# Side-chain changes in an antibody Fv against a MerR family regulator

The target is a bacterial MerR family transcriptional regulator: MANTHKGKPLFMISVVSEMLDIHPQTLRLYEREGLIVPSRTEGNTRLYSEEDIERLRTILSLTRDLGVNLAGVEVILSMRDKMEQMQRVMMEMMNYIQSHMAREAENAKTNSGSSLVRASKGDLVKAED

The starting Fv, with heavy (HC) and light (LC) chains each numbered sequentially: VH: EVQLVQSGAEVKKPGESLKISCKGSGYTFTNSDIGWVRQMPGKGLEWMGIIDPGLGLTRYSPSFQGQVTISADKSITTAYLQWSSLKASDTAMYYCARNAGRILFAYWGQGTLVTVSS VL: DIVMTQTPLSSPVTLGQPASISCRSSQSLLTSDGMTYLSWLQQRPGQPPRLLIYDVSKRLSGVPDRFSGSGAGTDFTLKISRVEAEDVGVYYCMQAKEETITFGGGTKVEIK

Backbone model:
């Protein structure tokens, strides 16, 4: 049964063991190697987040389905971490662009002109104009 | 049809090295941890250690830490137990055992008898 | 290490009669997540161990229903409801509560 902490589901090792069909001893091996670092309660009970479970699924897929060794798993997990960071930066950039476009649209509603420099038909010859 | 086939009996002298094997077949080798268990003549079972063969991660019983080396070669679906210098007290039957998913040590090899005497 | 103590050391039983094997741990096997990782193994003469029961009371596929496991905390029992000739051998409990796996000393079941 999943525990809830600040609205996020957390899972005990026995639940993760059943979900992934692996013995808790295996999960402890992974933790000892630093491949997964679950949080702990005050009573020292391991709690796995949804992100921890997805990381475990990735490890199992790489080892069980693809035969990747430890060094390869570590590289792939590091690359995924970097890709997630890049995605976060891209979302921040998109939010910035959208807020900028909203300000530009609002400025266009309050301004009837197009640019700071305007020229009539006859005045295009000299811009110091 | 899950099978763990261990290497044959060994007769050794004290001080010699030894590497015994446990070959898995009938399942995906990297899906299950493999443990090693010692049984001295006329005695009970002692857990020596466990390996995740997909990643090569090992954990040893405190009694055997530094006394043996557990390893695996997933390309030939084989786990190993190795001594650098055997002692007469290492005379025993050695078993490998593997998990079945979340079930610990569900399947066992036939055993390898190691005899160490001068 | 968690010490596992089995009683009796030897259990001579008449064919068709029940047998009961006790396993006691030096500390509770109840994990903080409410599980108990206690198993029972059978070792017939001249054969490797064979898993019978895991998680205290769950039979592995192919294990006859005359084998049943029970218990909690520090006290566990394997029962054979009607002993058959093929049940002769040594029975071990095995615990995997934390990092170290340990076994009981074994109980020999034999026909008298």
């Amino acid at each position: 049964m999943a525990n809830t902490h600040k609205g996020k589901p957390l899972f005990m090792i026995s639940v993760v063991s059943e979900m992934l069909d692996i013995h808790p001893q295996t999960l402890r091996l992974y933790e000892r190697e630093g491949l997964i670092v679950p949080s702990r309660t005050e009573g020292n009970t391991r709690l796995y987040s949804e992100e921890d479970i997805e990381r475990l699924r990735t490890i199992l897929s790489l080892t069980r389905d693809l035969g990747v060794n430890l060094a390869g798993v570590e590289v792939i997990l590091s690359m995924r971490d970097k890709m997630e960071q890049m995605q976060r930066v891209m979302m921040e950039m998109m939010n910035y662009i959208q807020s900028h476009m909203a300000r530009e649209a609002e400025n266009a509603k309050t301004n009837s002109g197009s640019s700071l420099v305007r020229a009539s038909k006859g005045d295009l010859v000299k811009a110091e104009d | 049809e899950v099978q763990l086939v261990q290497s044959g009996a060994e007769v050794k002298k004290p001080g010699e090295s030894l590497k015994i094997s446990c070959k898995g077949s009938g399942y995906t080798f990297t899906n299950s941890d493999i443990g090693w268990v010692r049984q001295m003549p006329g005695k009970g079972l002692e857990w020596m250690g466990i390996i995740d063969p997909g990643l090569g991660l090992t954990r040893y019983s405190p009694s055997f830490q530094g006394q043996v080396t557990i390893s695996a070669d997933k390309s030939i679906t084989t786990a190993y137990l190795q001594w650098s210098s055997l002692k007469a007290s290492d005379t025993a039957m050695y078993y490998c055992a593997r998990n079945a998913g979340r079930i610990l040590f569900a399947y066992w090899g036939q055993g390898t008898l190691v005899t160490v005497s001068s | 290490d968690i010490v596992m103590t089995q009683t009796p050391l030897s259990s001579p039983v008449t064919l068709g009669q029940p047998a009961s094997i006790s396993c006691r741990s030096s500390q509770s096997l109840l994990t903080s997540d409410g599980m108990t990782y206690l198993s029972w193994l059978q070792q017939r003469p001249g054969q490797p161990p064979r898993l019978l029961i895991y998680d205290v009371s769950k039979r592995l596929s192919g294990v006859p229903d005359r084998f049943s496991g029970s218990g909690a905390g520090t006290d566990f029992t394997l029962k054979i409801s009607r002993v058959e000739a093929e049940d002769v051998g040594v029975y071990y409990c095995m615990q995997a509560k934390e990092e170290t796996i340990t076994f009981g000393g074994g109980t020999k079941v034999e026909i008298k």

Every structure and binding outcome here comes from prediction, and none has been measured.

Variant 1 puts valine in place of HC Thr58, a CDR-H2 residue that only grazes target Leu29. As a result, predicted affinity is essentially neither gained nor lost, and the starting design remains the reference. The similarly sized valine grazes Leu29 too, suggesting that the hydroxyl contributes little. Elsewhere, LC Glu99 stops resting against target Arg28.

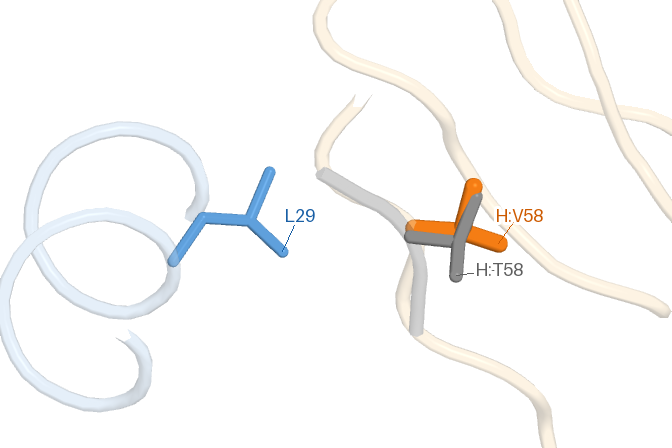
Valine (orange) in place of HC Thr58 (gray), with target Leu29 (blue). Here and below, any dashes link polar atoms that lie close in one sampled model; the description keeps to bonds found in a majority of the models.

Variant 2 has arginine in place of LC Glu98 in CDR-L3, whose backbone hydrogen-bonds to target Gln25 and Arg28. The computed verdict is a severely impaired binder, and the change is dropped. No reliable pose emerges, though repulsion between the new positive charge and Arg28 is a plausible cause.

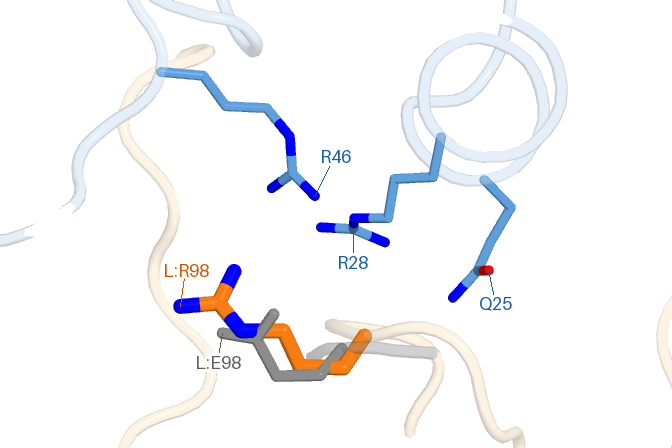
Arginine in place of LC Glu98, overlaid on the reference pose with target Gln25, Arg28 and Arg46.

Variant 3 carries glutamate in place of HC Asp52, which hydrogen-bonds to target Tyr30 from CDR-H2. Its predicted affinity exceeds that of the reference, so it becomes the new reference. Glutamate keeps the bond and also lies against Tyr30, probably because its extra methylene adds reach and surface. Nearby, HC Leu57 gains contact with target Leu29, while HC Leu55 loses target Val73.

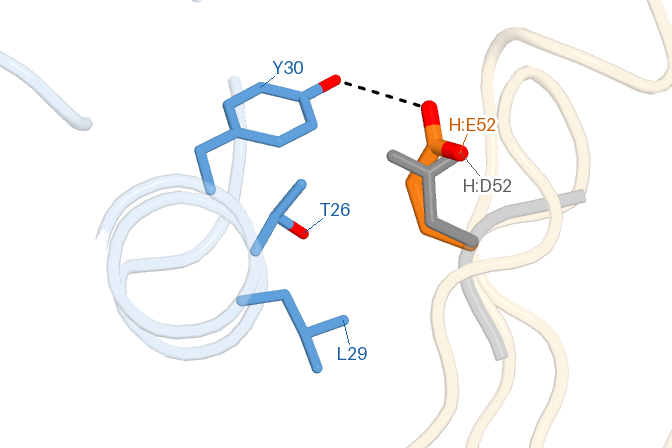
Glutamate in place of HC Asp52, with target Thr26, Leu29 and Tyr30.

Variant 4 puts tyrosine in place of LC Ser32, a CDR-L1 residue that touches and hydrogen-bonds to target Thr45. In the model, the target is engaged about as well as by the reference, which stands. Tyrosine keeps the contact without the bond, and LC Glu99 gains a salt bridge to target Arg46, perhaps an even trade.

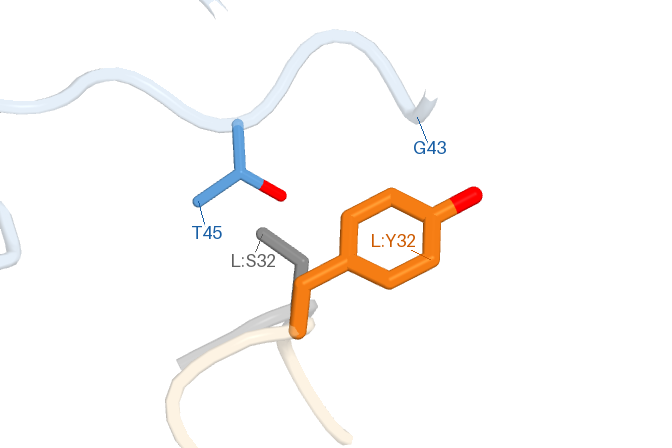
Tyrosine in place of LC Ser32, with target Gly43 and Thr45.

Variant 5 has histidine in place of LC Met35, which rests on target Ser14 from CDR-L1. Expected affinity hardly moves as a result, and methionine stays. Histidine preserves the contact and adds a hydrogen bond to Ser14, which may only repay the cost of taking polar groups out of water.

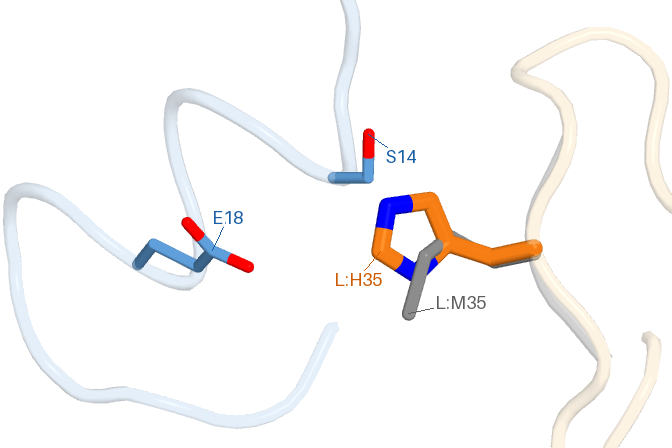
Histidine in place of LC Met35, with target Ser14 and Glu18.

Variant 6 introduces leucine in place of HC Gly101, where CDR-H3 brushes target Asp21, Ile22 and His23. The prediction is a greatly impaired binder, so glycine stays. Leucine presses against Asp21, but neighboring HC Arg102 loses its backbone hydrogen bond to that residue and its contact with Ile22. HC Asn31 also loses its backbone bond to target Arg64. The added bulk probably unseats the loop.

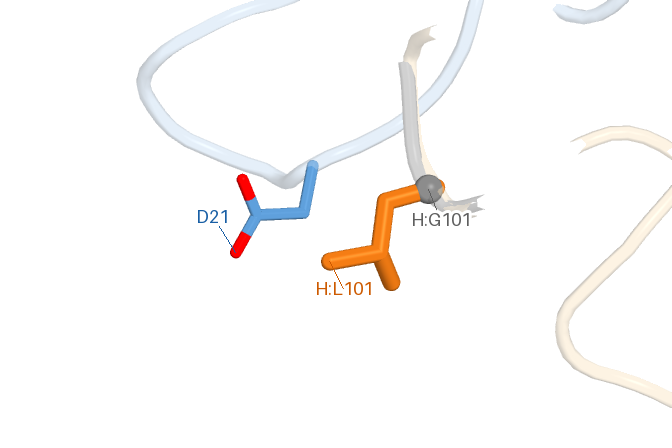
Leucine in place of HC Gly101, with target Asp21.

Variant 7 carries aspartate in place of LC Glu99 in CDR-L3, which in the current reference only skims target Gln25, Arg28 and Arg46. Its modelled affinity surpasses that of the reference, and the change is carried forward alongside HC Glu52. Aspartate forms a salt bridge with Arg28, suggesting that the shorter chain positions its charge better. LC Ile101 also settles against Gln25, although LC Lys97 loses its backbone bond to Arg28.

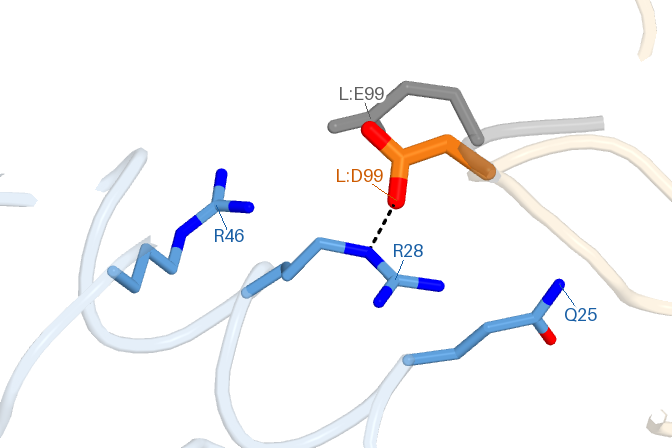
Aspartate in place of LC Glu99, with target Gln25, Arg28 and Arg46.

Variant 8 puts glutamine in place of HC Ala100, a CDR-H3 residue with no consistent target contact. Predicted engagement roughly matches the reference, so alanine is retained. Glutamine finds no steady partner either, which likely explains the tolerance. Elsewhere, LC Asp99 gains a salt bridge to target Arg32, and LC Ile101 leaves target Gln25.

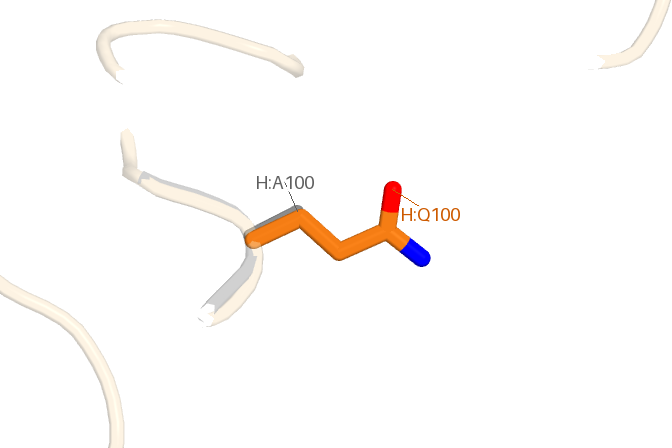
Glutamine in place of HC Ala100, with no target residue near enough to draw.

Variant 9 has alanine in place of HC Asp33, which sits against target Thr26 and hydrogen-bonds to it from CDR-H1. Little computed affinity is gained or lost, and the reference is unchanged. Alanine scarcely reaches Thr26, so the hydrogen bond appears dispensable.

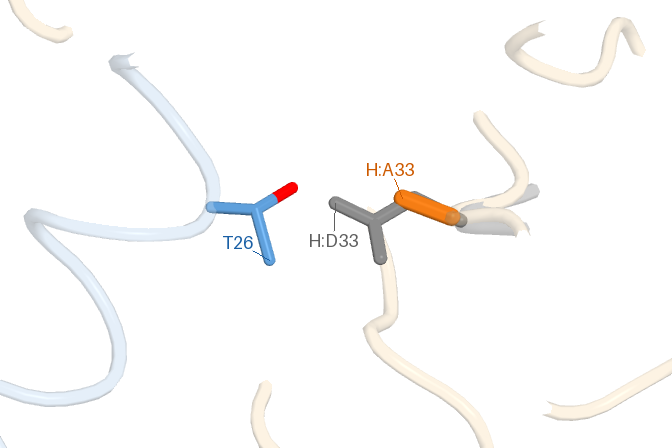
Alanine in place of HC Asp33, with target Thr26.

Variant 10 introduces threonine in place of HC Arg102. This CDR-H3 arginine lies across target Glu18, Asp21 and Ile22, and its backbone hydrogen-bonds to Asp21. The modelled verdict is a far poorer binder, and arginine stays. No dependable pose is found, but a short, neutral side chain presumably cannot replace a long, positive one on this acidic patch.

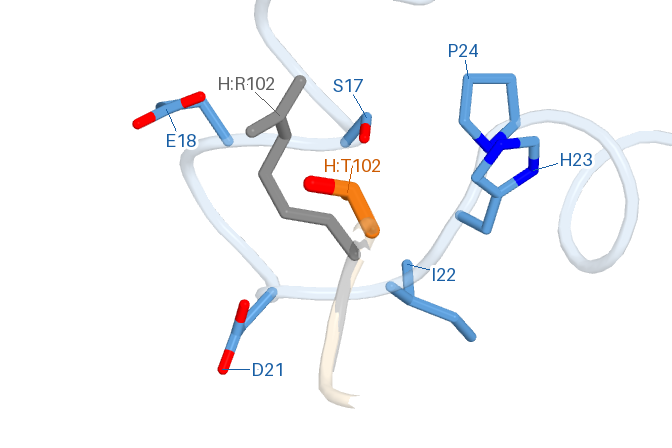
Threonine in place of HC Arg102, overlaid on the reference pose with target residues including Glu18, Asp21 and Ile22.

Variant 11 carries methionine in place of LC Asp33 in CDR-L1, which touches target Met12 and Ser14 and hydrogen-bonds to the serine's backbone and side chain. Its predicted affinity trails that of the reference, and it is set aside. Methionine retains only the Met12 contact, and LC Ser32 loses its bond to target Thr45. The carboxylate seems to anchor a polar network that a hydrophobic side chain cannot sustain.

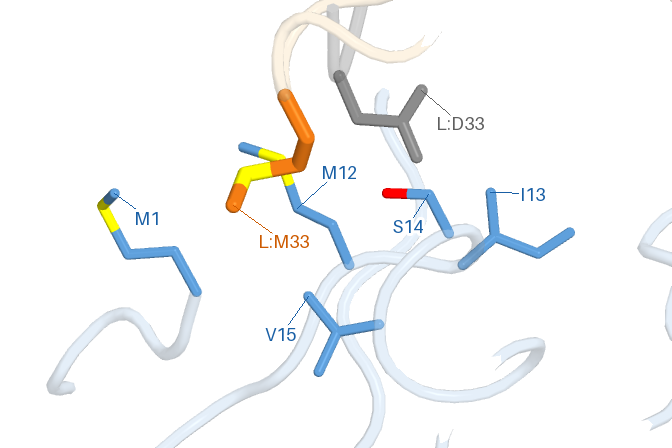
Methionine in place of LC Asp33, with target residues including Met12 and Ser14.

Variant 12 puts phenylalanine in place of HC Arg59, a CDR-H2 residue in faint contact with target Leu29 and Arg32. The target is expected to be engaged about as well as before, and the reference holds. The ring leans on Arg32, which also gains a salt bridge to LC Asp99. Target Gln25 picks up HC Ile50 and swaps its backbone partner from LC Glu98 to LC Asp99. These added contacts leave the flat result unexplained.

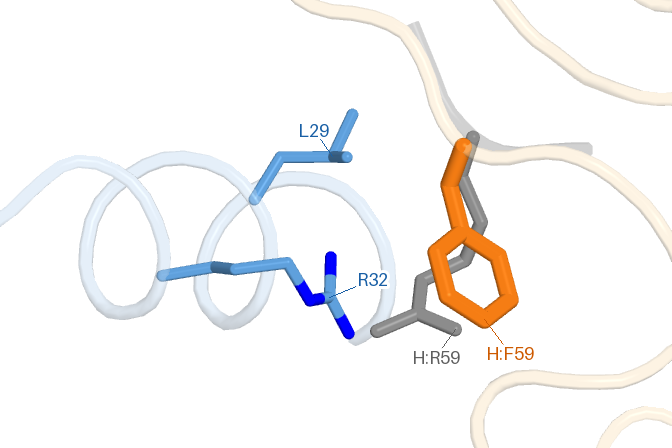
Phenylalanine in place of HC Arg59, with target Leu29 and Arg32.

Variant 13 has tyrosine in place of HC Asp33, the hydrogen-bond partner of target Thr26. Predicted affinity is lost as a result, and aspartate stays. Tyrosine instead touches and bonds to target Gln25, and HC Ile50 meets target Leu29, but HC Asn31 loses its backbone bond to target Arg64. Since alanine is tolerated here, the ring's bulk is a likelier cause than the missing carboxylate.

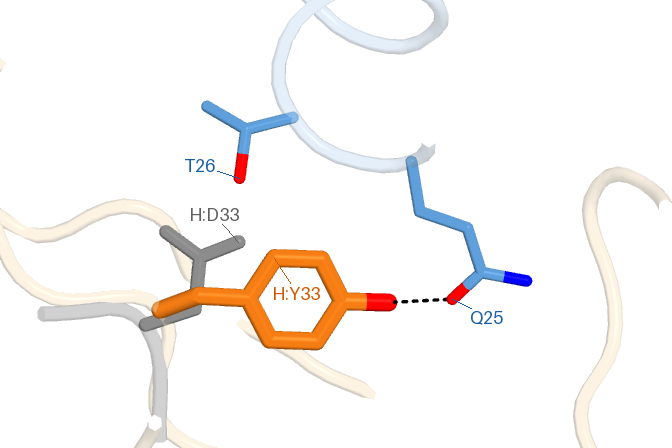
Tyrosine in place of HC Asp33, with target Gln25 and Thr26.

Variant 14 introduces tyrosine in place of HC Asn31 in CDR-H1, which lies against target Arg64 and hydrogen-bonds to it through both backbone and side chain. The computed verdict is a roughly equivalent binder, which is not adopted. Tyrosine keeps the packing and backbone bond while its side chain bonds to target Asp65 instead, apparently a fair exchange. LC Ile101 loses contact with target Gln25.

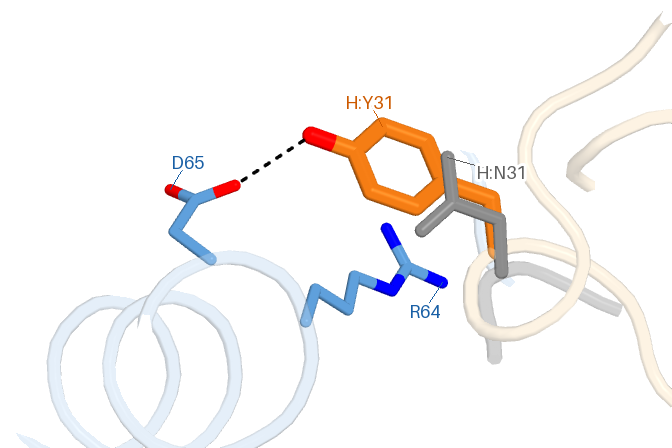
Tyrosine in place of HC Asn31, with target Arg64 and Asp65.

Variant 15 carries asparagine in place of HC Gly101, which lightly touches target Asp21, Ile22 and His23. Its expected affinity falls short of the reference, so glycine remains. Asparagine contacts and hydrogen-bonds to Asp21, while LC Ile101 leaves target Gln25. The penalty is smaller than with leucine, but both results suggest that the loop needs glycine's small size or backbone freedom.

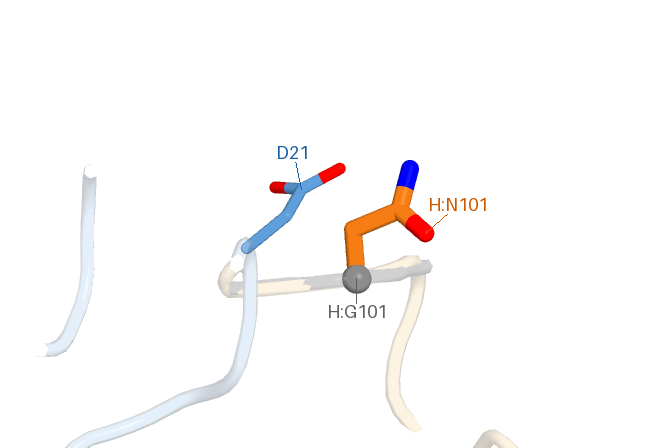
Asparagine in place of HC Gly101, with target Asp21.

The best design overall is variant 7, which combines HC Glu52 with LC Asp99: VH: EVQLVQSGAEVKKPGESLKISCKGSGYTFTNSDIGWVRQMPGKGLEWMGIIEPGLGLTRYSPSFQGQVTISADKSITTAYLQWSSLKASDTAMYYCARNAGRILFAYWGQGTLVTVSS VL: DIVMTQTPLSSPVTLGQPASISCRSSQSLLTSDGMTYLSWLQQRPGQPPRLLIYDVSKRLSGVPDRFSGSGAGTDFTLKISRVEAEDVGVYYCMQAKEDTITFGGGTKVEIK

It is predicted to bind far better than the starting design, with moderate confidence in the modelled interface.

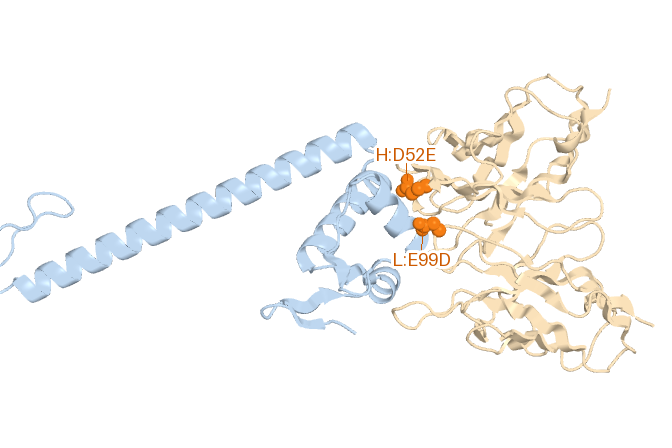
The final complex, with the target pale blue, the binder pale orange and the changed side chains as orange spheres.

Against this target, the predictions favor acidic side chains of suitable length: glutamate at HC 52 for target Tyr30, aspartate at LC 99 for target Arg28, and aspartate at LC 33 for target Ser14. Along the target's acidic Glu18 and Asp21, they favor glycine at HC 101 followed by arginine at HC 102. HC Leu55 and Leu57 provide hydrophobic contact around target Tyr30, although neither is varied.

The predictions argue against a side chain at HC 101, a short neutral residue at HC 102, a large ring at HC 33, a hydrophobic residue at LC 33 and a positive charge at LC 98. HC 31, 58, 59 and 100 and LC 32 and 35 each tolerate the one change tried. An extra contact alone does not ensure better predicted binding, so each change is best judged together with its effect on neighboring residues.